Scientist: The target is a GIY-YIG nuclease family protein from a Chromatiales bacterium.

Target sequence: MPVSQPLSSDPGTYALIMSCRKSSRLAVGKLGNMMLQPGFYIYVGSALGPGGIKARVSRHRRRNKKLHWHIDYLRRQTALIETWTMTGTINHEHAWAAALTKKYVTACNRFGASDCRCSSHLFYTAIRPSPDIIDALCCDIDSRLEVKIF

Starting binder: NEREELEARREELEEIADERYAELHKFMEENYDGSYGEFKGPDSEKEERAEQRRALKNRIDKAELLILKVEEELEEL

Predicted structure:
Amino acid sequence: MPVSQPLSSDPGTYALIMSCRKSSRLAVGKLGNMMLQPGFYIYVGSALGPGGIKARVSRHRRRNKKLHWHIDYLRRQTALIETWTMTGTINHEHAWAAALTKKYVTACNRFGASDCRCSSHLFYTAIRPSPDIIDALCCDIDSRLEVKIF
Amino acid sequence: NEREELEARREELEEIADERYAELHKFMEENYDGSYGEFKGPDSEKEERAEQRRALKNRIDKAELLILKVEEELEEL
Repeated sequence: MPVSQPLSSDPGTYALIMSCRKSSRLAVGKLGNMMLQPGFYIYVGSALGPGGIKARVSRHRRRNKKLHWHIDYLRRQTALIETWTMTGTINHEHAWAAALTKKYVTACNRFGASDCRCSSHLFYTAIRPSPDIIDALCCDIDSRLEVKIF
Repeated sequence: NEREELEARREELEEIADERYAELHKFMEENYDGSYGEFKGPDSEKEERAEQRRALKNRIDKAELLILKVEEELEEL
């Protein structure tokens, strides 16, 4: 039986790791259609407002909710298997997205990027991803920063 | 009963959240280019609109936090 620590209510940056078992076409609101492939998807976001990481990630975990964000559409077709988090008031969402671009394939242009210049906050890999590139980034920024896995 | 009261409260909070999402989405369509996320107005207004965007997002986050608390109470029943 897995033992998980509770998610922090502190502000921070996070990534959702989702598995997809079957190919399908997914309509993502006004962003248009994307093709889902079997494998893994990584979505990067930040939770700097009230309730912090816990509130935001708990909403991503909920099954019965209305579709408000690009990620909500994807969550209906995927299983959320892991979450990477890093607490802190500085928003590292864009730095994480930039680092992931170096190792993983951009899955859908402009996904999750409606209020920034990033090419995408959604990535794909056929093999279960590791936080190693994020760990390395965090260590370069400040050796006290720690990525926690949920 | 207590479960029914919590479920009704959750539904009420979901409706409040939906209204706040609609406000944010309308604000974004009016002020930002959805394709590139760029502010559409004069540079002199950019920071004020960013503050307004953050305030709208915070109102959503507050509603979602209340929903989370109701969900936690339901799990304890």

Colleague: The structures and effects on binding are all computed, so they are presumably fair guesses, but none is a measurement.

Scientist: The first round makes Y21H and K57Q in the binder. Y21, in helix 1, hydrogen-bonds to target R59 and rests against H68 and W69, while K57, in helix 2, forms a salt bridge with target D115. What happens?

Colleague: The pair is predicted to strengthen binding, so this design becomes the parent. H21 lies against target R59 and H68 and hydrogen-bonds to both R59 and W69, while Q57 only grazes R56. The compact ring may suit this polar spot, though the two mutations share the credit.

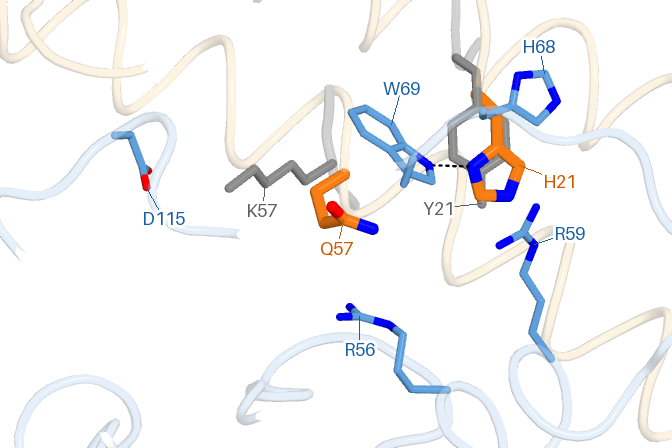
Y21H and K57Q near target R56, R59, H68, W69 and D115, with old side chains gray, new ones orange and target residues blue. Only one of the repeated predictions is pictured each time, with dashes for its possible hydrogen bonds; the text follows the consensus of the predictions, so the two can differ.

Scientist: What about Q57M with D61K? Binder D61 sits against target P50 and pairs with R56, the arginine that Q57 brushes.

Colleague: Predicted binding weakens sharply, and the binder finds no reliable placement. A lysine facing target R56 would plausibly turn attraction into repulsion.

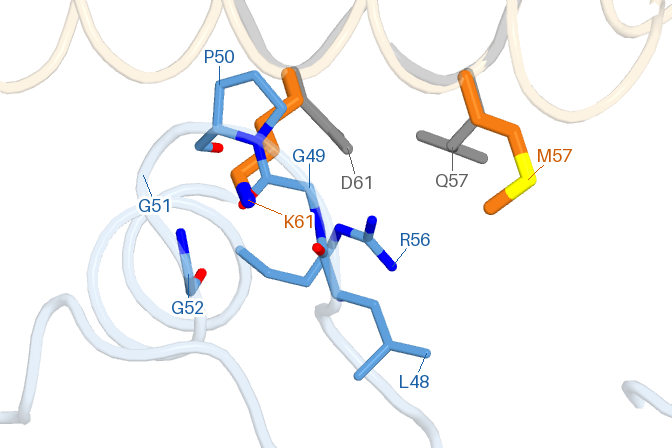
D61K and Q57M, overlaid on the earlier pose, near target P50 and R56.

Scientist: Next are G37N in the binder's loop and I67E in helix 2. G37 skims target R110 and S114 through C116, and I67 skims R62.

Colleague: They are predicted to weaken binding. N37 hydrogen-bonds to target R110 and E67 pairs with R62, but binder Y36 and E64 lose their bonds to those same arginines. The new contacts may merely displace existing ones.

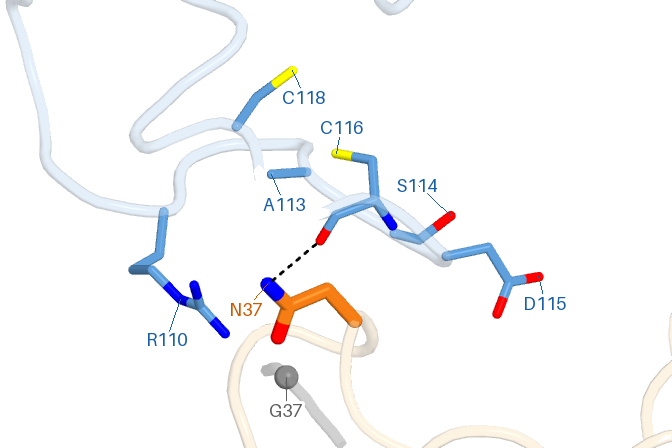
G37N near target R110, S114 and D115.

Scientist: And D18H, H21Y and N58L? Binder D18 touches target K66 and hydrogen-bonds to H68, H21 bonds to R59 and W69, and N58 leans on P50.

Colleague: Binding is expected to be much weaker. L58 still meets target P50, but H18 and Y21 touch the target without their predecessors' hydrogen bonds, which may explain the drop.

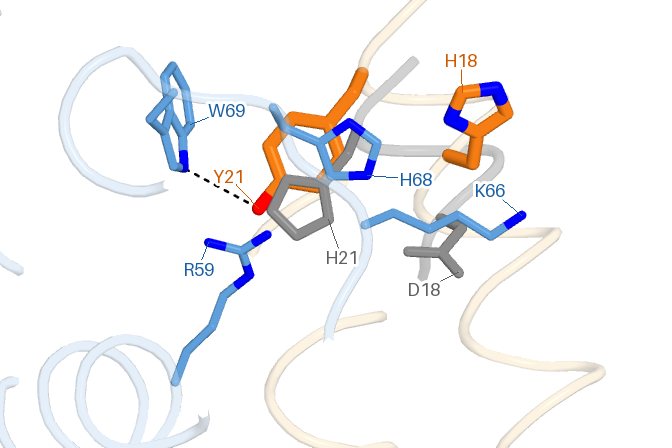
H21Y and D18H near target R59, K66, H68 and W69.

Scientist: Suppose helix 2 takes N58Y and E64N. N58 contacts target P50, and E64 bridges R59 and R62.

Colleague: That is predicted to weaken binding greatly. Y58 stays against target P50, but neutral N64 hardly reaches the arginines, and binder H21 loses R59 too. Removing the acid between two positive charges is the likely cost.

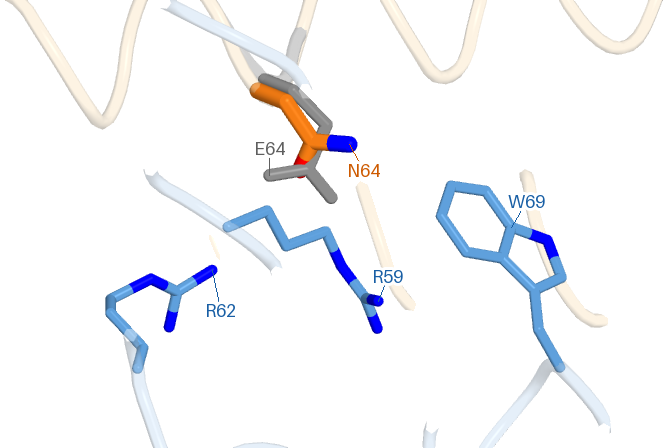
E64N near target R59, R62 and W69.

Scientist: Then what of E64D, at that same arginine pair, with E72L? Binder E72 forms a salt bridge with target K54.

Colleague: Predicted binding weakens. D64 touches target R59 but bridges neither arginine, perhaps because it is a carbon shorter, and L72 cannot pair with K54. Either loss could matter.

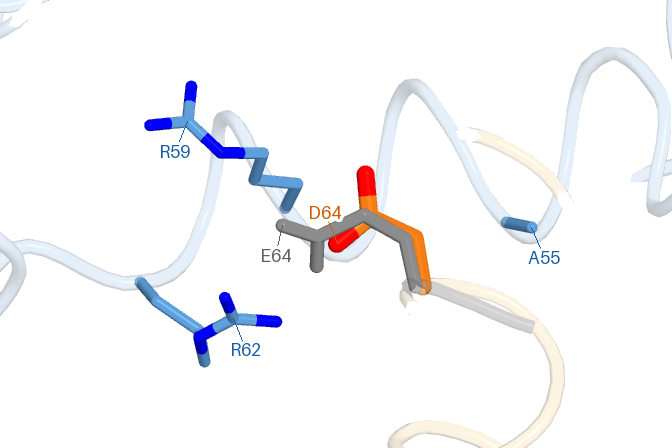
E64D near target A55, R59 and R62.

Scientist: How do Y36W and I67D fare? Binder Y36 bonds through its backbone to target R110, and I67 just reaches R62.

Colleague: The prediction is far weaker binding. D67 gains a salt bridge with target R62, but W36 loses the backbone bond, and binder H21 and L24 lose R59 and W69 respectively. The bulky indole may shift the whole binder.

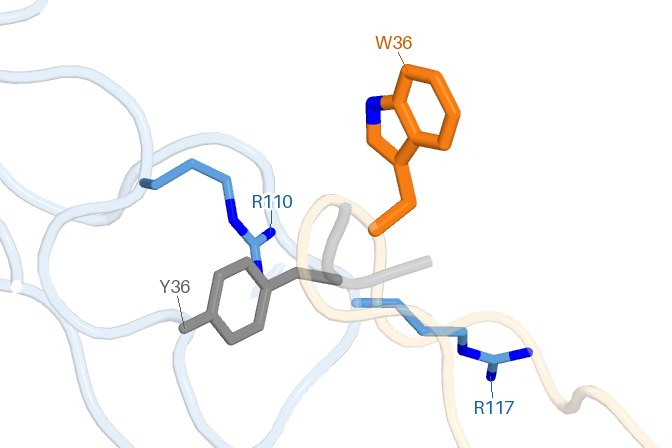
Y36W near target R110 and R117, with the old binder overlaid on the new pose.

Scientist: Now H21E, H25K and E64D. Binder H21 bonds to target R59 and W69, H25 rests on W69, and E64 bridges R59 and R62.

Colleague: Together they are predicted to weaken binding substantially. E21 pairs with target R59, K25 lies along H68 and W69, and D64 bridges only R62. Binder D18 loses its bond to H68, and E29 its bridge to K30, but no single cause stands out.

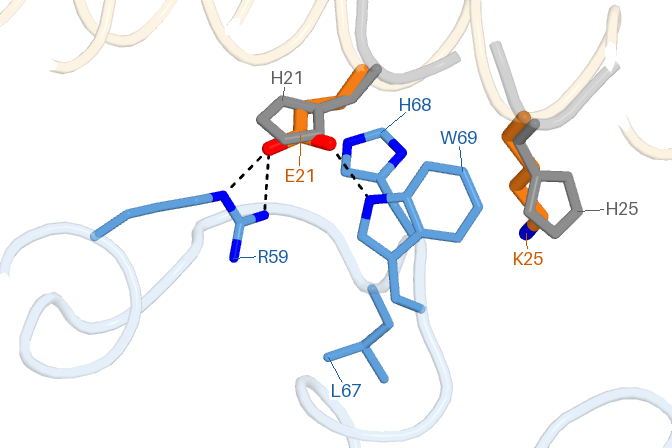
H21E and H25K near target R59, H68 and W69.

Scientist: What about Y36D with N58Y? Binder Y36 has that backbone bond to target R110, and N58 meets P50.

Colleague: This is predicted to strengthen binding and becomes the parent. Y58 lies against target P50, D36 sits loosely near H70, and binder E71 gains a bridge to R62. An aromatic ring suits a proline surface, though the contacts don't fully explain the gain. Since Y58 is tolerated here, E64N probably drove the earlier loss.

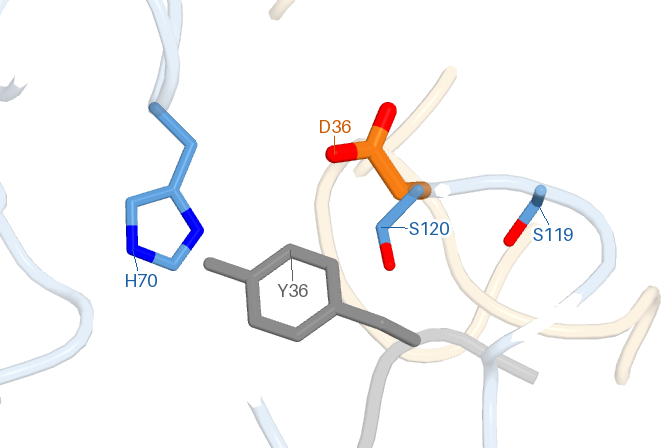
Y36D near target H70, S119 and S120, with the old binder overlaid on the new pose.

Scientist: Next come D18M, D33E and Y58K. Binder D18 touches target K66 and bonds to H68, loop residue D33 has no lasting contact, and Y58 covers P50.

Colleague: Modelled binding weakens severely, with no trustworthy docking arrangement. Removing an acid and adding a lysine may both be unwelcome on this positively charged surface.

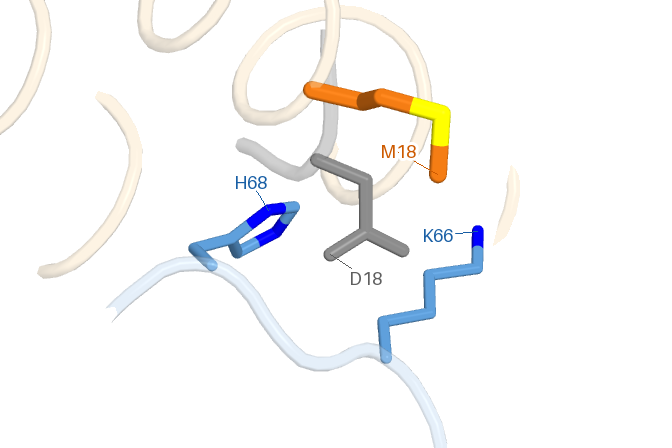
D18M near target K66 and H68.

Scientist: And H21E, H25K and D33Q? The binder's histidines both contact target W69, H21 also holds R59 and H68, and D33 has no regular partner.

Colleague: A large weakening is predicted. E21 bridges target R59, K25 bonds to the H68 backbone, and Q33 remains free. Farther away, binder K62 loses P50 and E71 loses R62, hinting at a less favorable seating.

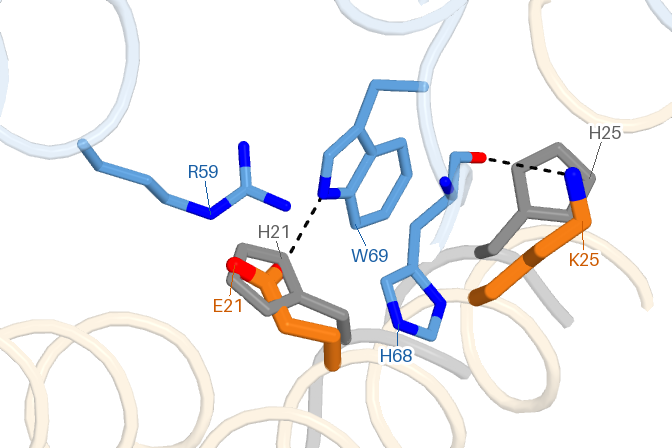
H21E and H25K beside target R59, H68 and W69.

Scientist: What if H21E and H25K come alone, replacing those histidines against target W69?

Colleague: They are still predicted to weaken binding greatly, so the pair needs no third mutation to do so. E21 bridges target R59 and bonds to W69, and K25 touches W69. The contacts look reasonable and leave the loss unexplained.

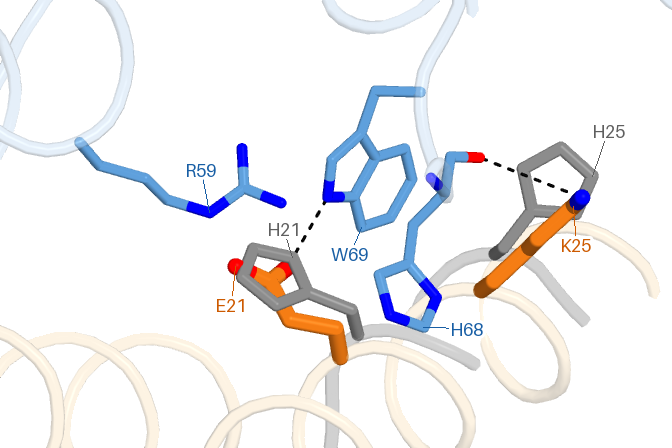
The H21E and H25K pair near target R59, H68 and W69.

Scientist: How about H21E with K62A and L65K? Binder H21 sits among target R59, H68 and W69, K62 touches P50, and L65 covers P50 and G51.

Colleague: Again predicted binding is much weaker. A62 and K65 keep those contacts and E21 bridges target R59, but binder D18 and E71 lose their bonds to H68 and R62. H21E recurs in these losses, suggesting that a salt bridge cannot replace the ring's fit, though it never appears alone.

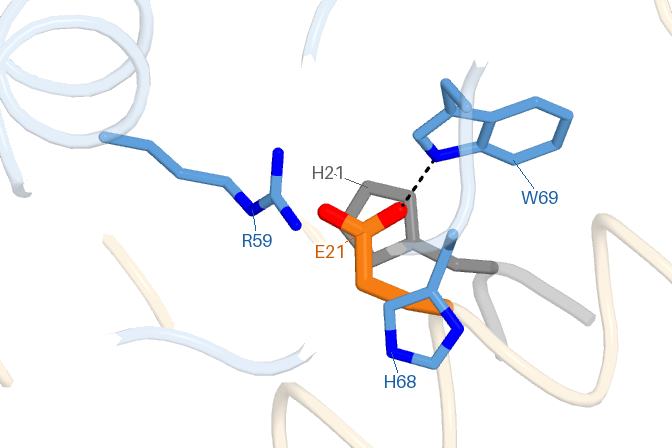
H21E near target R59, H68 and W69.

Scientist: Now E14M, S35E and K46R. In the parent, E14 in helix 1 and K46 in helix 2 have no stable partners, and loop residue S35 grazes target H70.

Colleague: These are predicted to strengthen binding, giving a new parent. E35 nestles against target W69 and H70, hydrogen-bonding to H70's side chain and backbone and, through its own backbone, to S114. R46 pairs with target D115, M14 makes only glancing contacts, and binder D33 and D36 now engage K30 and L31. A better anchored loop is the likely reason, though no mutation is isolated.

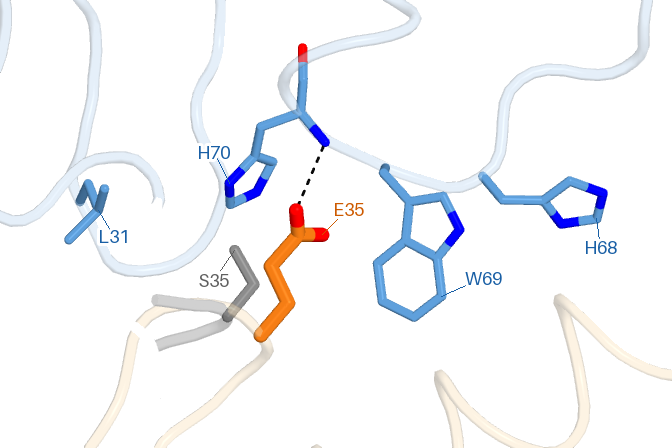
S35E near target L31, H68, W69 and H70.

Scientist: What do E35T and E64W do? Binder E35 holds target W69, H70 and S114, and E64 bridges R59 and R62.

Colleague: They are expected to weaken binding drastically. T35 scarcely reaches target H70, W64 lies against the arginines without balancing their charge, and binder H21 loses its hydrogen bonds. Both sites probably need a long acidic side chain.

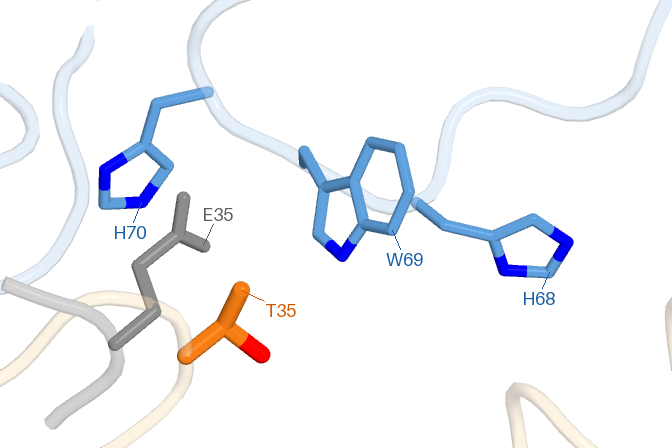
E35T near target H68, W69 and H70.

Scientist: And G34E with D36Y in the loop? Binder G34 brushes target K30, while D36 now touches L31 and F111 and hydrogen-bonds to H70, R110 and G112.

Colleague: Weaker binding is predicted. E34 picks up target L31 and H70, but Y36 loses the aspartate's bonds and binder E35 slips off W69. The large ring seems a poor fit for this hydrogen-bonding site.

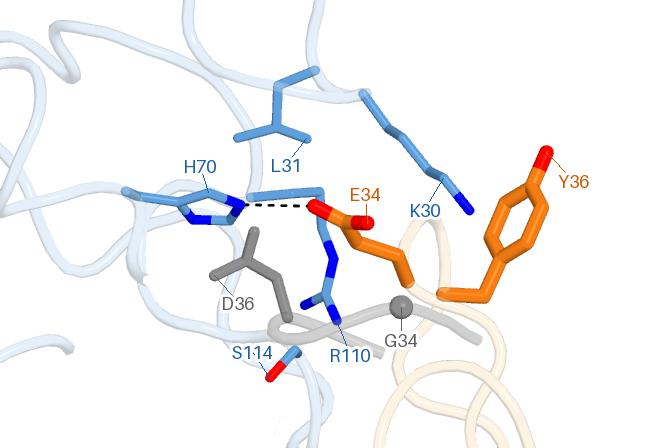
D36Y and G34E near target K30, L31, H70 and R110, with the old binder overlaid on the new pose.

Scientist: What about D36E, at that same site by target H70, with E47G? Binder E47, in helix 2, has no persistent contact.

Colleague: Predicted binding is essentially unchanged, and the parent stays. E36 keeps the bonds to target H70, R110 and G112, while G47 remains away from the target. The site apparently accepts either acid.

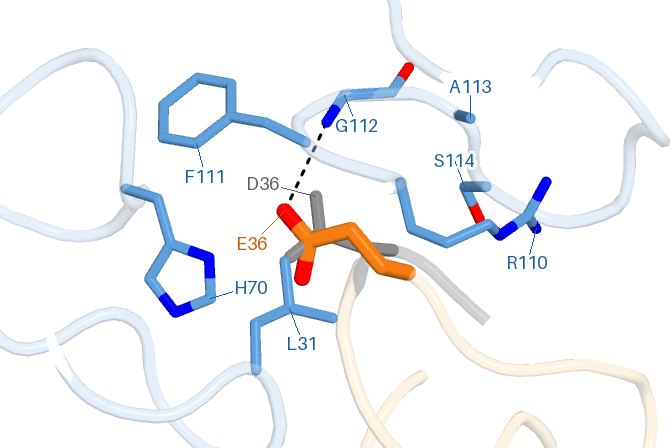
D36E near target L31, H70, R110, F111 and G112.

Scientist: Which design comes out best overall?

Colleague: The one carrying E14M, Y21H, S35E, Y36D, K46R, K57Q and N58Y. It has a confidently modelled interface and is predicted to bind far more strongly than the start.

Final binder: NEREELEARREELMEIADERHAELHKFMEENYDGEDGEFKGPDSEREERAEQRRALQYRIDKAELLILKVEEELEEL

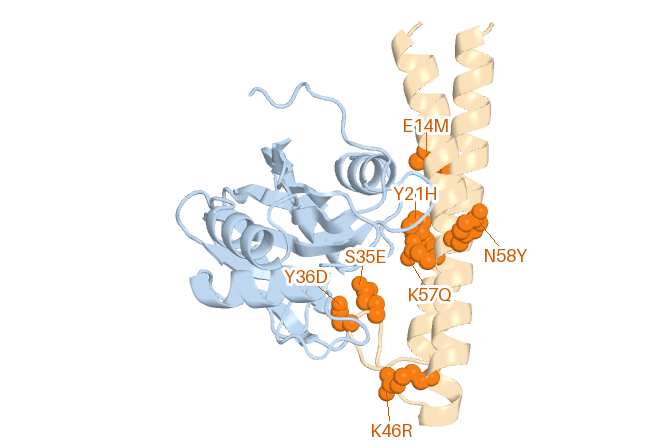
The final complex, with the target pale blue, the binder pale orange and side chains that differ from the start as orange spheres.

Scientist: So what does this target want from a binder?

Colleague: The predictions favor well-placed acids against its largely basic surface, although the mutations came in groups, so single preferences are inferences. In helix 2, that means D61 facing target R56 and a full-length E64 between R59 and R62, with E71 and E72 pairing with R62 and K54. Binder Y58, L65 and L68 cover the target from P50 to A55.

In helix 1, they favor D18 by target K66 and H68, histidine at 21 bonding to R59 and W69, and L24 and H25 against W69. The loop does best with glutamate at 35 and either acid at 36, both holding target H70, while binder R46 pairs with D115.

They disfavor removing those acids, placing lysine opposite target R56, bulky aromatics at binder positions 36 and 64, and glutamate at 21. An extra salt bridge is not enough: acids at binder positions 21 and 67 each make one, yet every design carrying them is predicted to bind more weakly.